# Substitutions in a minibinder against a flavodoxin domain-containing protein

The target is a flavodoxin domain-containing protein from *Crossiella equi*.

Target sequence: MTVLIGYASAHGATRGVAERIGAVLSSRHHPVDVLDLADPVSAGGYSAYVLGSAVHDQAWLESARRFVAVHEAALAARPLWLFSIGMPGTLRPPLNRWARREERHLVGSFRDRVHARDHRLFTGVVVPAQLNRLGRLLFRLAGGRYGDFRDWQAIEAWADGIAEALDQEVTR

Starting binder: SEEEREVRAVLERFEEIVRRENDGDEDDEAQRFAEAIVRPLESGELSPEERRRFLRKLERFLERR

Co-folded model of the target and the binder:
């Protein structure tokens, strides 16, 4: 009864979120595999899925999009949760409102096809060392703020909710 | 309208400068931030005051380039 936690990450923030979700599920006695979707990953043999990706250009990373496309039937047959790591918490209003709205809708079409139970958008990490000179200029122009904006309390609360849902699946 | 043509012209100049200065750098976050600037201005979902404010910021950026 193992849960697959699959992630696609560019700079490690999404990996860290996936690992924290895995730790919560493990502490609640749900065995997990936390796997990078850029590697070859079999979708078979799991009782449930948690999939997440960084968001670039208003889309999940290609490795995550490919995994969902290839394994759509397997994902649709089991409980599935989705999460996205974006940057709206790093921006000042009003761009943060627009970015949050756009990122929340980005998975809408495949969410229905795979019967996902929930999708959450969390804010990631931006530090100057990750950006070239143009990136730093544009980030400031967009009203960006550097930092680690991951809300671990919210992430853990969401993972607790997944564990509770999985507890109910076991009793059935 | 004349205002919409002027906005489009400014956005085209901005996108061209970003492409030119970002050329050859795949996976650069600069593209993501450029989208965060351009798409709200194109979408019509900003208030007129918000749109003018960010258009002025963008024009100042272009004047320095």
């Amino acid at each position: 009864m193992t849960v697959l936690i699959g992630y696609a990450s560019a700079h490690g923030a999404t990996r860290g979120v996936a690992e924290r979700i895995g730790a919560v599920l493990s502490s609640r006695h749900h065995p997990v595999d936390v796997l990078d979707l850029a590697d070859p990953v079999s979708a078979g043999g799991y009782s449930a899925y948690v999939l997440g990706s960084a968001v670039h250009d208003q889309a999940w990373l290609e490795s995550a999009r490919r995994f969902v496309a290839v394994h759509e039937a397997a994902l649709a047959a089991r409980p599935l949760w989705l999460f996205s790591i974006g940057m709206p918490g790093t921006l000042r209003p009003p761009l943060n409102r627009w970015a949050r709205r756009e990122e929340r809708h980005l998975v809408g079409s495949f969410r229905d096809r795979v019967h996902a139970r929930d999708h959450r958008l969390f804010t990631g990490v931006v530090v100057p060392a990750q950006l070239n000179r143009l990136g730093r200029l544009l980030f400031r122009l967009a009203g960006g703020r550097y930092g680690d904006f991951r809300d671990w309390q919210a992430i853990e609360a969401w993972a607790d909710g997944i564990a509770e849902a999985l507890d109910q699946e076991v009793t059935r | 309208s004349e205002e919409e043509r002027e906005v489009r012209a400014v956005l085209e100049r901005f996108e061209e400068i970003v492409r030119r200065e970002n050329d050859g750098d795949e996976d650069d976050e600069a593209q993501r931030f450029a989208e965060a600037i351009v798409r709200p201005l194109e979408s019509g979902e900003l208030s007129p005051e918000e749109r003018r404010r960010f258009l002025r910021k963008l024009e100042r950026f272009l004047e320095r380039r």

All structures and binding effects described here are computed predictions, not laboratory measurements.

## Phenylalanine 61 to leucine

Once leucine replaces phenylalanine 61 in the binder, predicted affinity is far lower. In helix 3 of the starting design, Phe61 rests against the target's Leu138 and Leu141. The mutant has no reliable bound pose, which suggests that a smaller hydrophobic side chain cannot cover these leucines as the ring does. Phe61 stays.

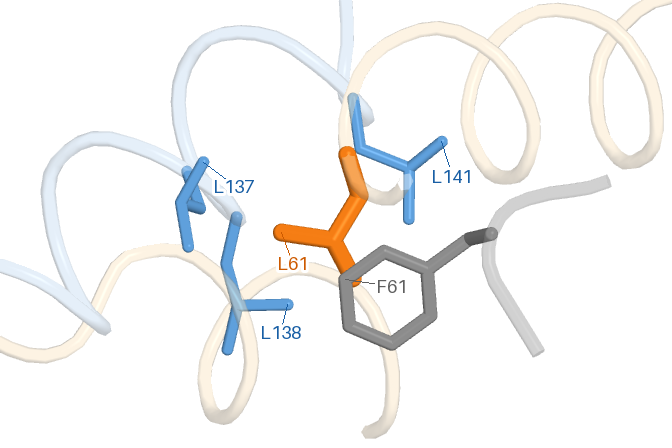
Phenylalanine 61 (gray) to leucine (orange), overlaid on the earlier pose, with target Leu137, Leu138 and Leu141 (blue). Dashes in these pictures mark polar contacts in a single prediction; the discussion ignores those that don't recur across predictions.

## Arginine 65 to asparagine

Once arginine 65 to asparagine is introduced, the design is expected to become a much weaker binder. The terminal Arg65 only grazes the target's Leu137, yet the mutant cannot be placed with confidence. So slight a contact does not explain the loss. Arg65 is retained.

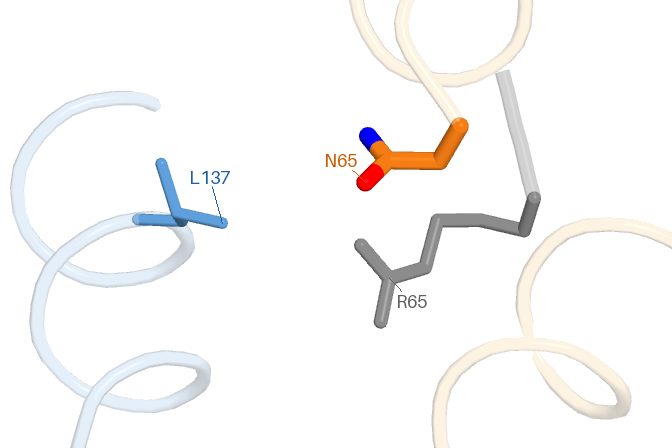
Arginine 65 to asparagine, beside target Leu137.

## Glutamate 45 to glutamine

Glutamate 45 to glutamine seems to enhance predicted affinity. Glu45, in a binder loop, forms a salt bridge with the target's Arg101. Gln45 holds that arginine through a hydrogen bond and also lies against target Trp98. A neutral amide may sit more comfortably beside an aromatic ring than a carboxylate does. Although binder Arg32 loses its hydrogen bond to the backbone of target Val55, this mutant becomes the best design so far.

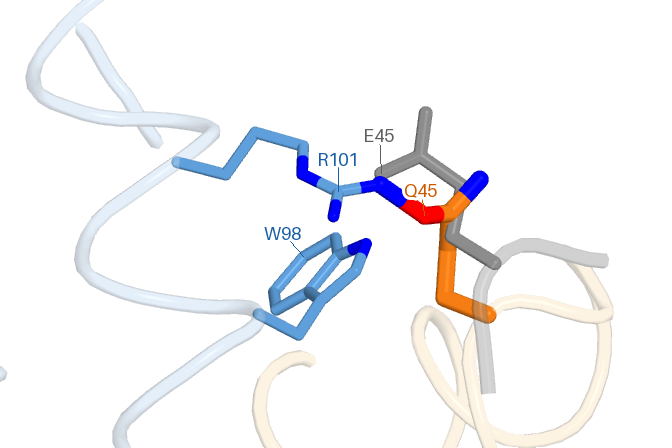
Glutamate 45 to glutamine, with target Trp98 and Arg101.

## Leucine 46 to valine, arginine 53 to phenylalanine, leucine 58 to lysine

It seems from the prediction that this mutant binds far less strongly than the best design so far. Beforehand, loop residue Leu46 meets target Pro94; in helix 3, Arg53 has no steady partner and Leu58 brushes target Leu141. No credible pose remains. A charge at position 58 could disturb the binder's own packing, but the three effects cannot be separated. None of the substitutions is kept.

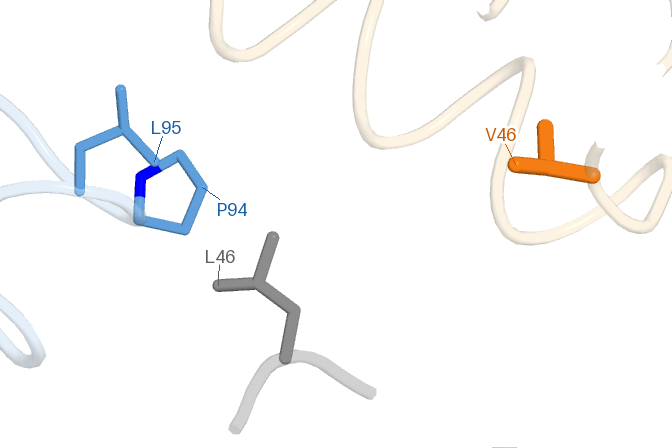
Leucine 46 to valine, overlaid on the earlier pose, with target Pro94 and Leu95.

## Alanine 30 to leucine, arginine 32 to valine, isoleucine 37 to tyrosine

Against the target, these helix 2 substitutions make for a much worse binder in the model. Ala30 sits against target Leu134, Arg32 hydrogen-bonds to target His56 and touches Met87, and Ile37 covers target Leu141 and Ala142. The mutant finds no dependable pose, perhaps because added bulk at positions 30 and 37 crowds the target helix. It is discarded.

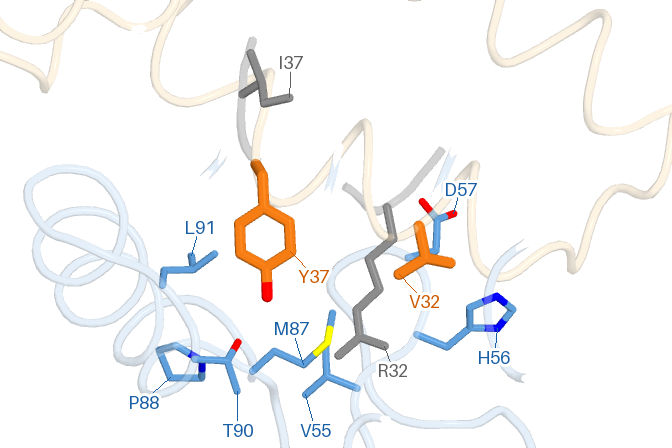
Arginine 32 to valine and isoleucine 37 to tyrosine, with target residues including His56, Asp57, Met87 and Leu91.

## Asparagine 22 to glutamine, glutamate 29 to leucine, arginine 53 to isoleucine

Once these substitutions are in the sequence, computed affinity is far lower. Loop residue Asn22 originally touches target Leu134, and Glu29 of helix 2 hydrogen-bonds to target His11 while leaning on Leu131. Arg53 makes no lasting contact. Leucine cannot supply that hydrogen bond, but with the mutant's pose uncertain, no single cause can be assigned. All three are dropped.

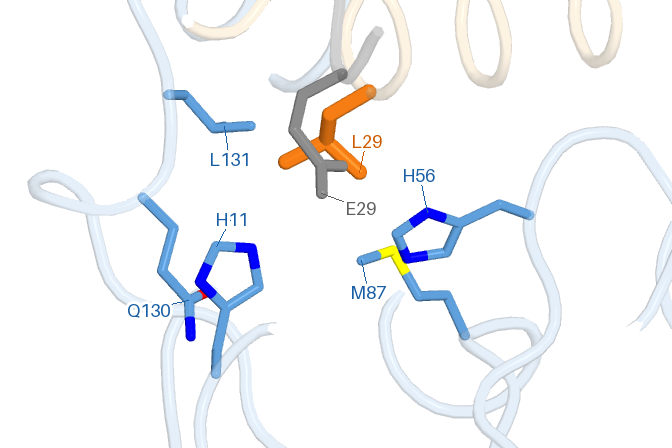
Glutamate 29 to leucine, with target His11, His56, Met87, Gln130 and Leu131.

## Arginine 32 to glycine, phenylalanine 33 to leucine, phenylalanine 54 to valine

Once these substitutions are introduced, predicted binding becomes neither appreciably tighter nor weaker. Gly32 gives up the target's His56 and Met87, Val54 loses target Leu95, and binder Glu29 no longer bonds to target His11. Leu33 loses target Leu131 but still reaches Met87, Gly135, Leu138 and Phe139. Keeping most of that hydrophobic patch covered may be enough, although the contacts do not show what offsets the losses. The best design so far is unchanged.

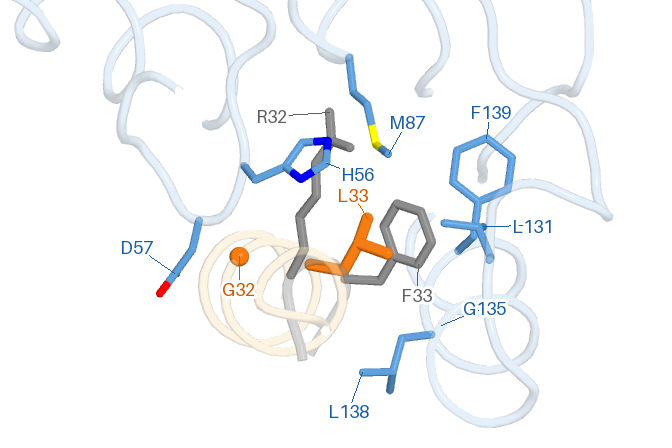
Phenylalanine 33 to leucine and arginine 32 to glycine, with target residues including His56, Met87, Leu138 and Phe139.

## Glutamate 29 to proline

Glutamate 29 to proline seems to diminish predicted affinity sharply. Glu29 contacts the target's His11 and Leu131, and the mutant has no trustworthy pose. Proline cannot make the hydrogen bond to His11 and also restricts the backbone, but the contacts do not establish why it costs so much in this sequence. The mutant is set aside.

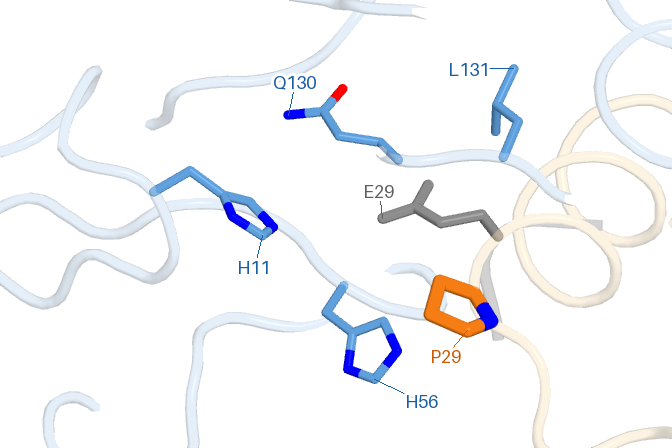
Glutamate 29 to proline, with target His11, His56, Gln130 and Leu131.

## Phenylalanine 33 to aspartate

The phenylalanine 33 to aspartate mutant is predicted to bind far less strongly than the best design so far. Phe33 projects from helix 2 among the target's Met87, Leu131, Gly135, Leu138 and Phe139. With aspartate, no convincing complex emerges. Burying a carboxylate here would probably strip away its water without offering a polar partner, a penalty the earlier leucine avoids. Phe33 stays.

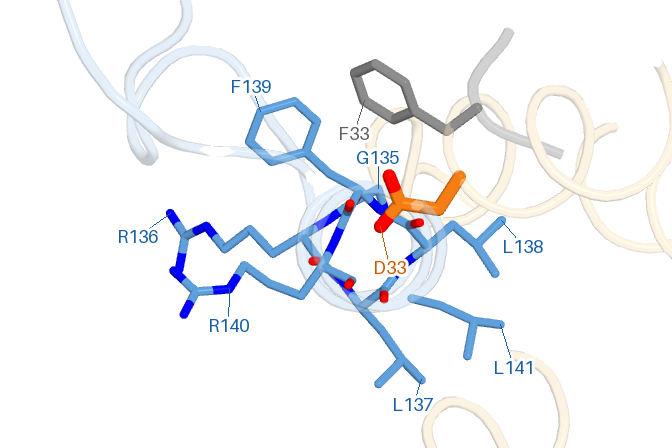
Phenylalanine 33 to aspartate, overlaid on the earlier pose, with target Gly135 through Leu141.

## Glutamate 29 to proline, glutamate 35 to arginine, proline 40 to alanine

Against the target, these helix 2 substitutions make for a far better predicted binder. Glu35 only skirts the like-charged target Asp57, whereas Arg35 forms a salt bridge with it. Pro29 keeps target Leu131 without the bond to His11, and Ala40 keeps target Leu95 and Trp98. Nearby, binder Arg39 gains a salt bridge to Asp57, binder Arg32 settles against that aspartate, and binder Ala36 reaches Trp98.

Charge complementarity is a plausible contributor, as is helix geometry, since proline generally suits the start of a helix better than a later turn. Because proline 29 alone is unfavorable, the gain appears to need one or both companions. All three are carried forward.

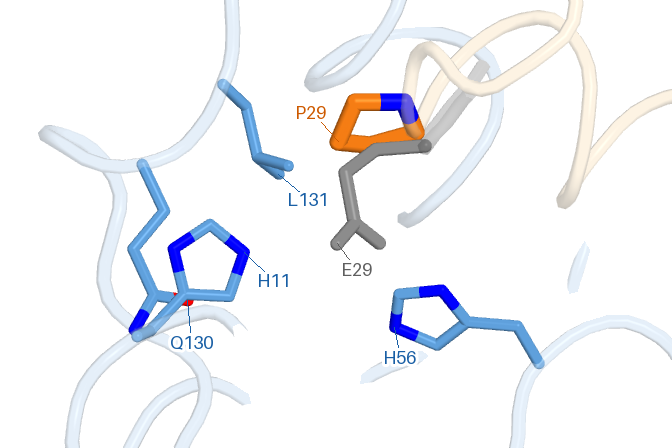
Glutamate 29 to proline in the triple mutant, with target His11, His56, Gln130 and Leu131.

## Arginine 65 to leucine

Once leucine replaces arginine 65, affinity is expected to be lower. Arg65 lightly touches the target's Leu134 and Leu137, while Leu65 holds neither steadily, although binder Phe61 gains contact with Leu137. These small shifts leave the decline unexplained. Arginine remains.

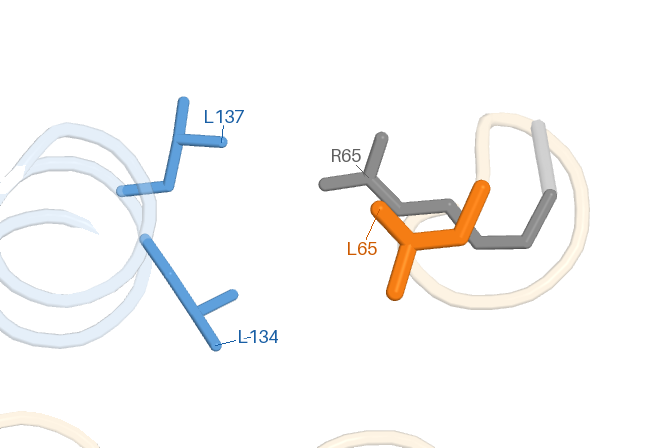
Arginine 65 to leucine, with target Leu134 and Leu137.

## Alanine 34 to methionine, alanine 36 to methionine, phenylalanine 54 to glutamate

Once these substitutions are introduced, the design becomes a tighter binder in the model. In helix 2, Met36 keeps alanine's contact with target Trp98 and extends to Leu91, while Met34, like its predecessor, only grazes target Leu138. In helix 3, Glu54 retains target Leu95 and exchanges Ala142 for Pro94. The flexible Met36 may fill hydrophobic space that alanine leaves open, though no mutant isolates it. This is now the best design so far.

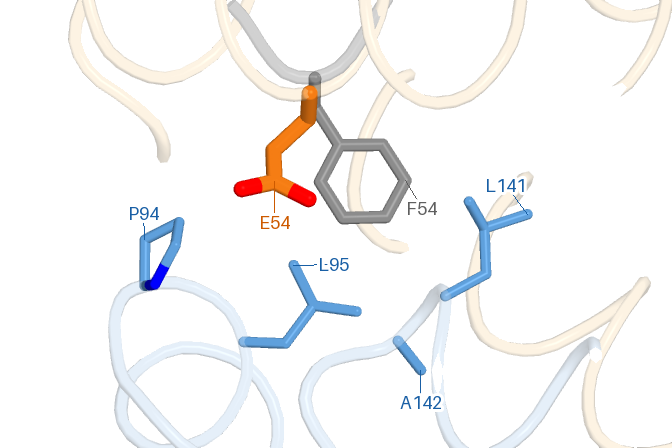
Phenylalanine 54 to glutamate, with target Pro94, Leu95, Leu141 and Ala142.

## Alanine 40 to leucine

Alanine 40 to leucine seems to diminish computed affinity. Both residues meet the target's Leu95 and Trp98, and binder Met36 now reaches Leu95 too. However, binder Gln45 loses a hydrogen bond to target Glu102, and binder Glu50 and Glu54 part from target Pro94 and Leu95, respectively. The larger side chain may wedge the neighboring surfaces apart. Ala40 stays.

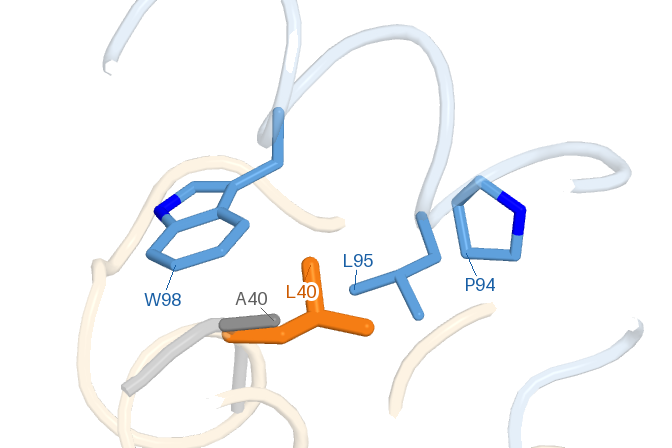
Alanine 40 to leucine, with target Pro94, Leu95 and Trp98.

## Aspartate 28 to threonine, arginine 32 to leucine, isoleucine 37 to tyrosine

It seems from the model that this mutant binds much less strongly than the best design so far. Loop residue 28 loses its hydrogen bond to target Asn132, Leu32 keeps target His56 but leaves Asp57, and Tyr37 keeps target Leu141 while trading Ala142 for Leu95. Binder Ala40 and Glu54 lose Leu95, and binder Phe14 loses Leu141. Tyrosine may displace its neighbors, though the lost polar contacts could matter as much. Nothing is carried forward.

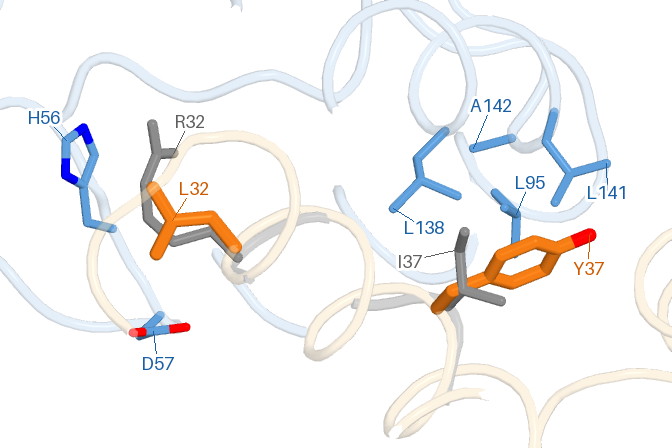
Isoleucine 37 to tyrosine and arginine 32 to leucine, with target residues including His56, Asp57, Leu95 and Leu141.

## Alanine 30 to asparagine, arginine 32 to threonine, leucine 58 to aspartate

Against the target, these substitutions are predicted to make for a far worse binder. Ala30 normally adjoins target Leu134, Arg32 lies along target His56 and Asp57, and Leu58 skims target Leu141. The mutant cannot be positioned reliably. Polar groups at the formerly nonpolar positions 30 and 58 are possible causes. The set is dropped.

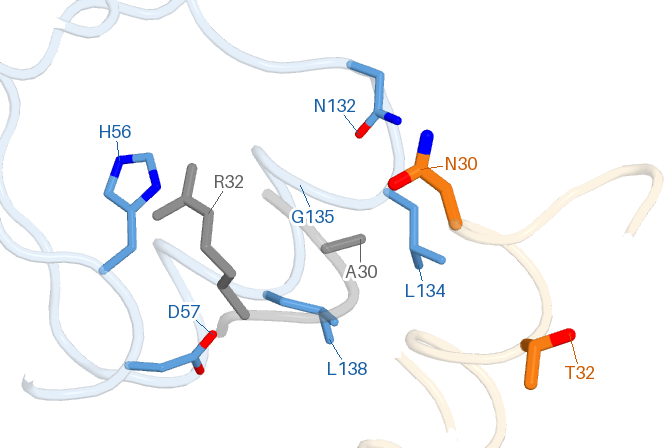
Alanine 30 to asparagine and arginine 32 to threonine, overlaid on the earlier pose, with target residues including His56, Asp57 and Leu134.

## Methionine 34 to leucine, methionine 36 to glutamine, lysine 57 to phenylalanine

Once these substitutions are in the sequence, modelled affinity is much lower, and the pose is uncertain. Met34 is peripheral, but Met36 covers target Leu91 and Trp98, and Lys57 of helix 3 lies against target Leu141 and hydrogen-bonds to its backbone. Glutamine is more polar than methionine, and a phenyl ring cannot make lysine's bond; either could contribute. The mutant is discarded.

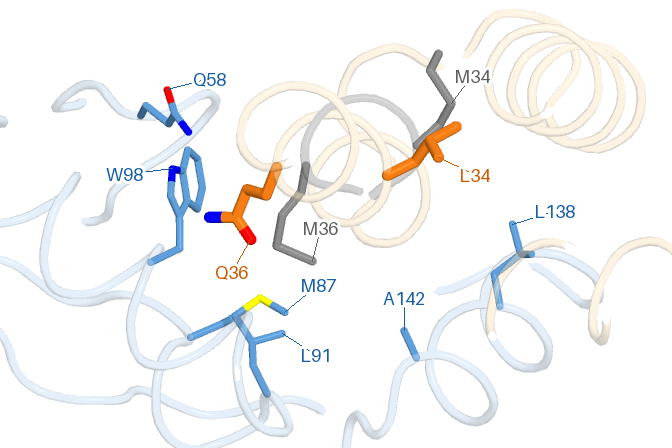
Methionine 36 to glutamine and methionine 34 to leucine, with target residues including Leu91, Trp98 and Leu138.

## Alanine 30 to threonine

Once alanine 30 to threonine is introduced, the design is predicted to become a far weaker binder. Thr30 keeps target Leu134 and adds hydrogen bonds to Asn132 and the Gly135 backbone, while binder Ser43 and Leu46 gain contact with target Trp98. Yet binder Asp28, Phe33 and Phe14 lose target Asn132, Gly135 and Leu141, respectively. The branched threonine appears to take over its neighbors' partners in a tight space, and it also favors helices less than alanine. Ala30 stays.

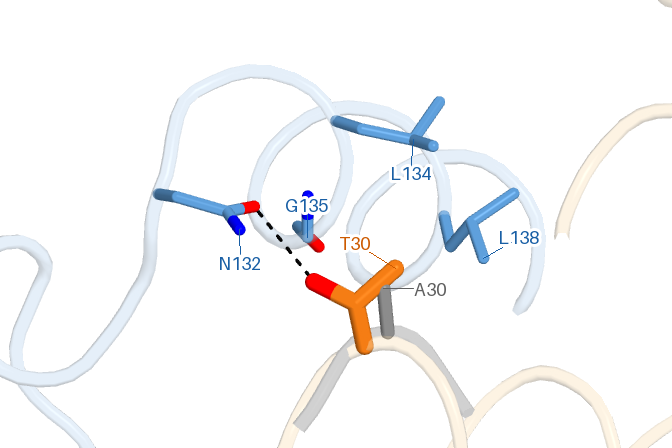
Alanine 30 to threonine, with target Asn132, Leu134, Gly135 and Leu138.

## Glutamate 21 to alanine, alanine 30 to arginine, alanine 40 to valine

Together, these substitutions seem to diminish predicted affinity greatly. Glu21 of helix 1 scarcely reaches target Leu134, whereas Ala30 fits against it and Ala40 against target Leu95 and Trp98. The mutant has no well-defined pose. Crowding is a likely reason, since enlarging either alanine alone is also unfavorable. None is kept.

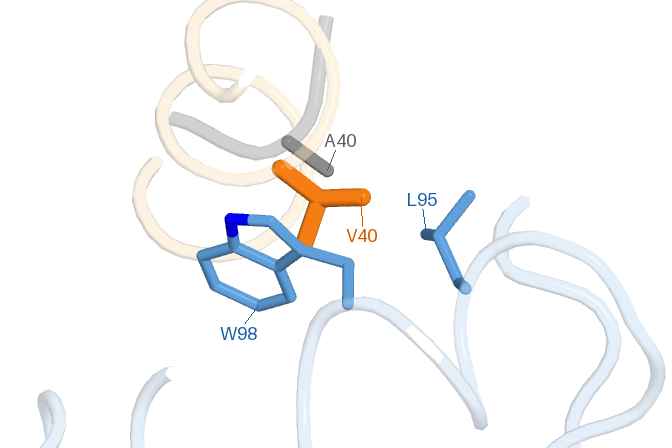
Alanine 40 to valine, overlaid on the earlier pose, with target Leu95 and Trp98.

## The resulting design

The best design overall combines glutamate 29 to proline, alanine 34 to methionine, glutamate 35 to arginine, alanine 36 to methionine, proline 40 to alanine, glutamate 45 to glutamine and phenylalanine 54 to glutamate. Its interface is modelled with confidence, and it is predicted to bind far better than the starting design.

Final sequence: SEEEREVRAVLERFEEIVRRENDGDEDDPAQRFMRMIVRALESGQLSPEERRRELRKLERFLERR

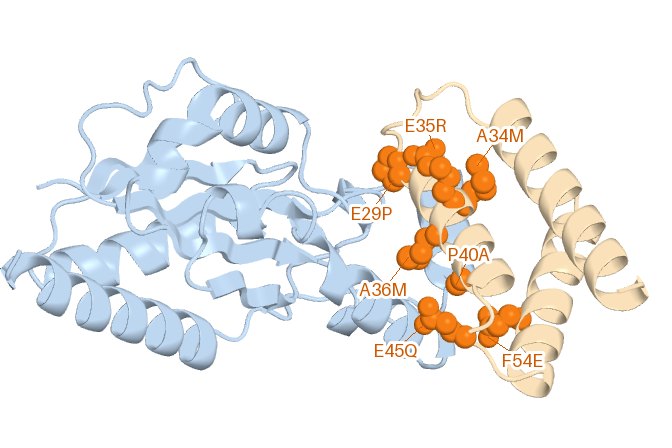
The final complex, with the target pale blue, the binder pale orange and the substituted side chains as orange spheres.

## What this target wants from a binder

The predictions favor hydrophobic cover for the target helix spanning Leu134 to Ala142, supplied by binder Phe14, Val18, Phe33, Ile37 and Phe61. Position 33 accepts leucine in one combination but not aspartate, while even leucine is a poor substitute at 61. Both mutants with tyrosine at 37 fare badly, though each carries other changes.

Around target Leu91, Leu95 and Trp98, the favored arrangement pairs a long nonpolar side chain at binder position 36 with alanine at 40 and neutral glutamine at 45. Binder arginines at 32, 35 and 39 complement target Asp57, and binder Asn22, Asp28 and Lys57 add hydrogen bonds.

The predictions discourage enlarging binder Ala30 or Ala40, replacing Arg65 despite its slight contact, and introducing Pro29 without its companion substitutions.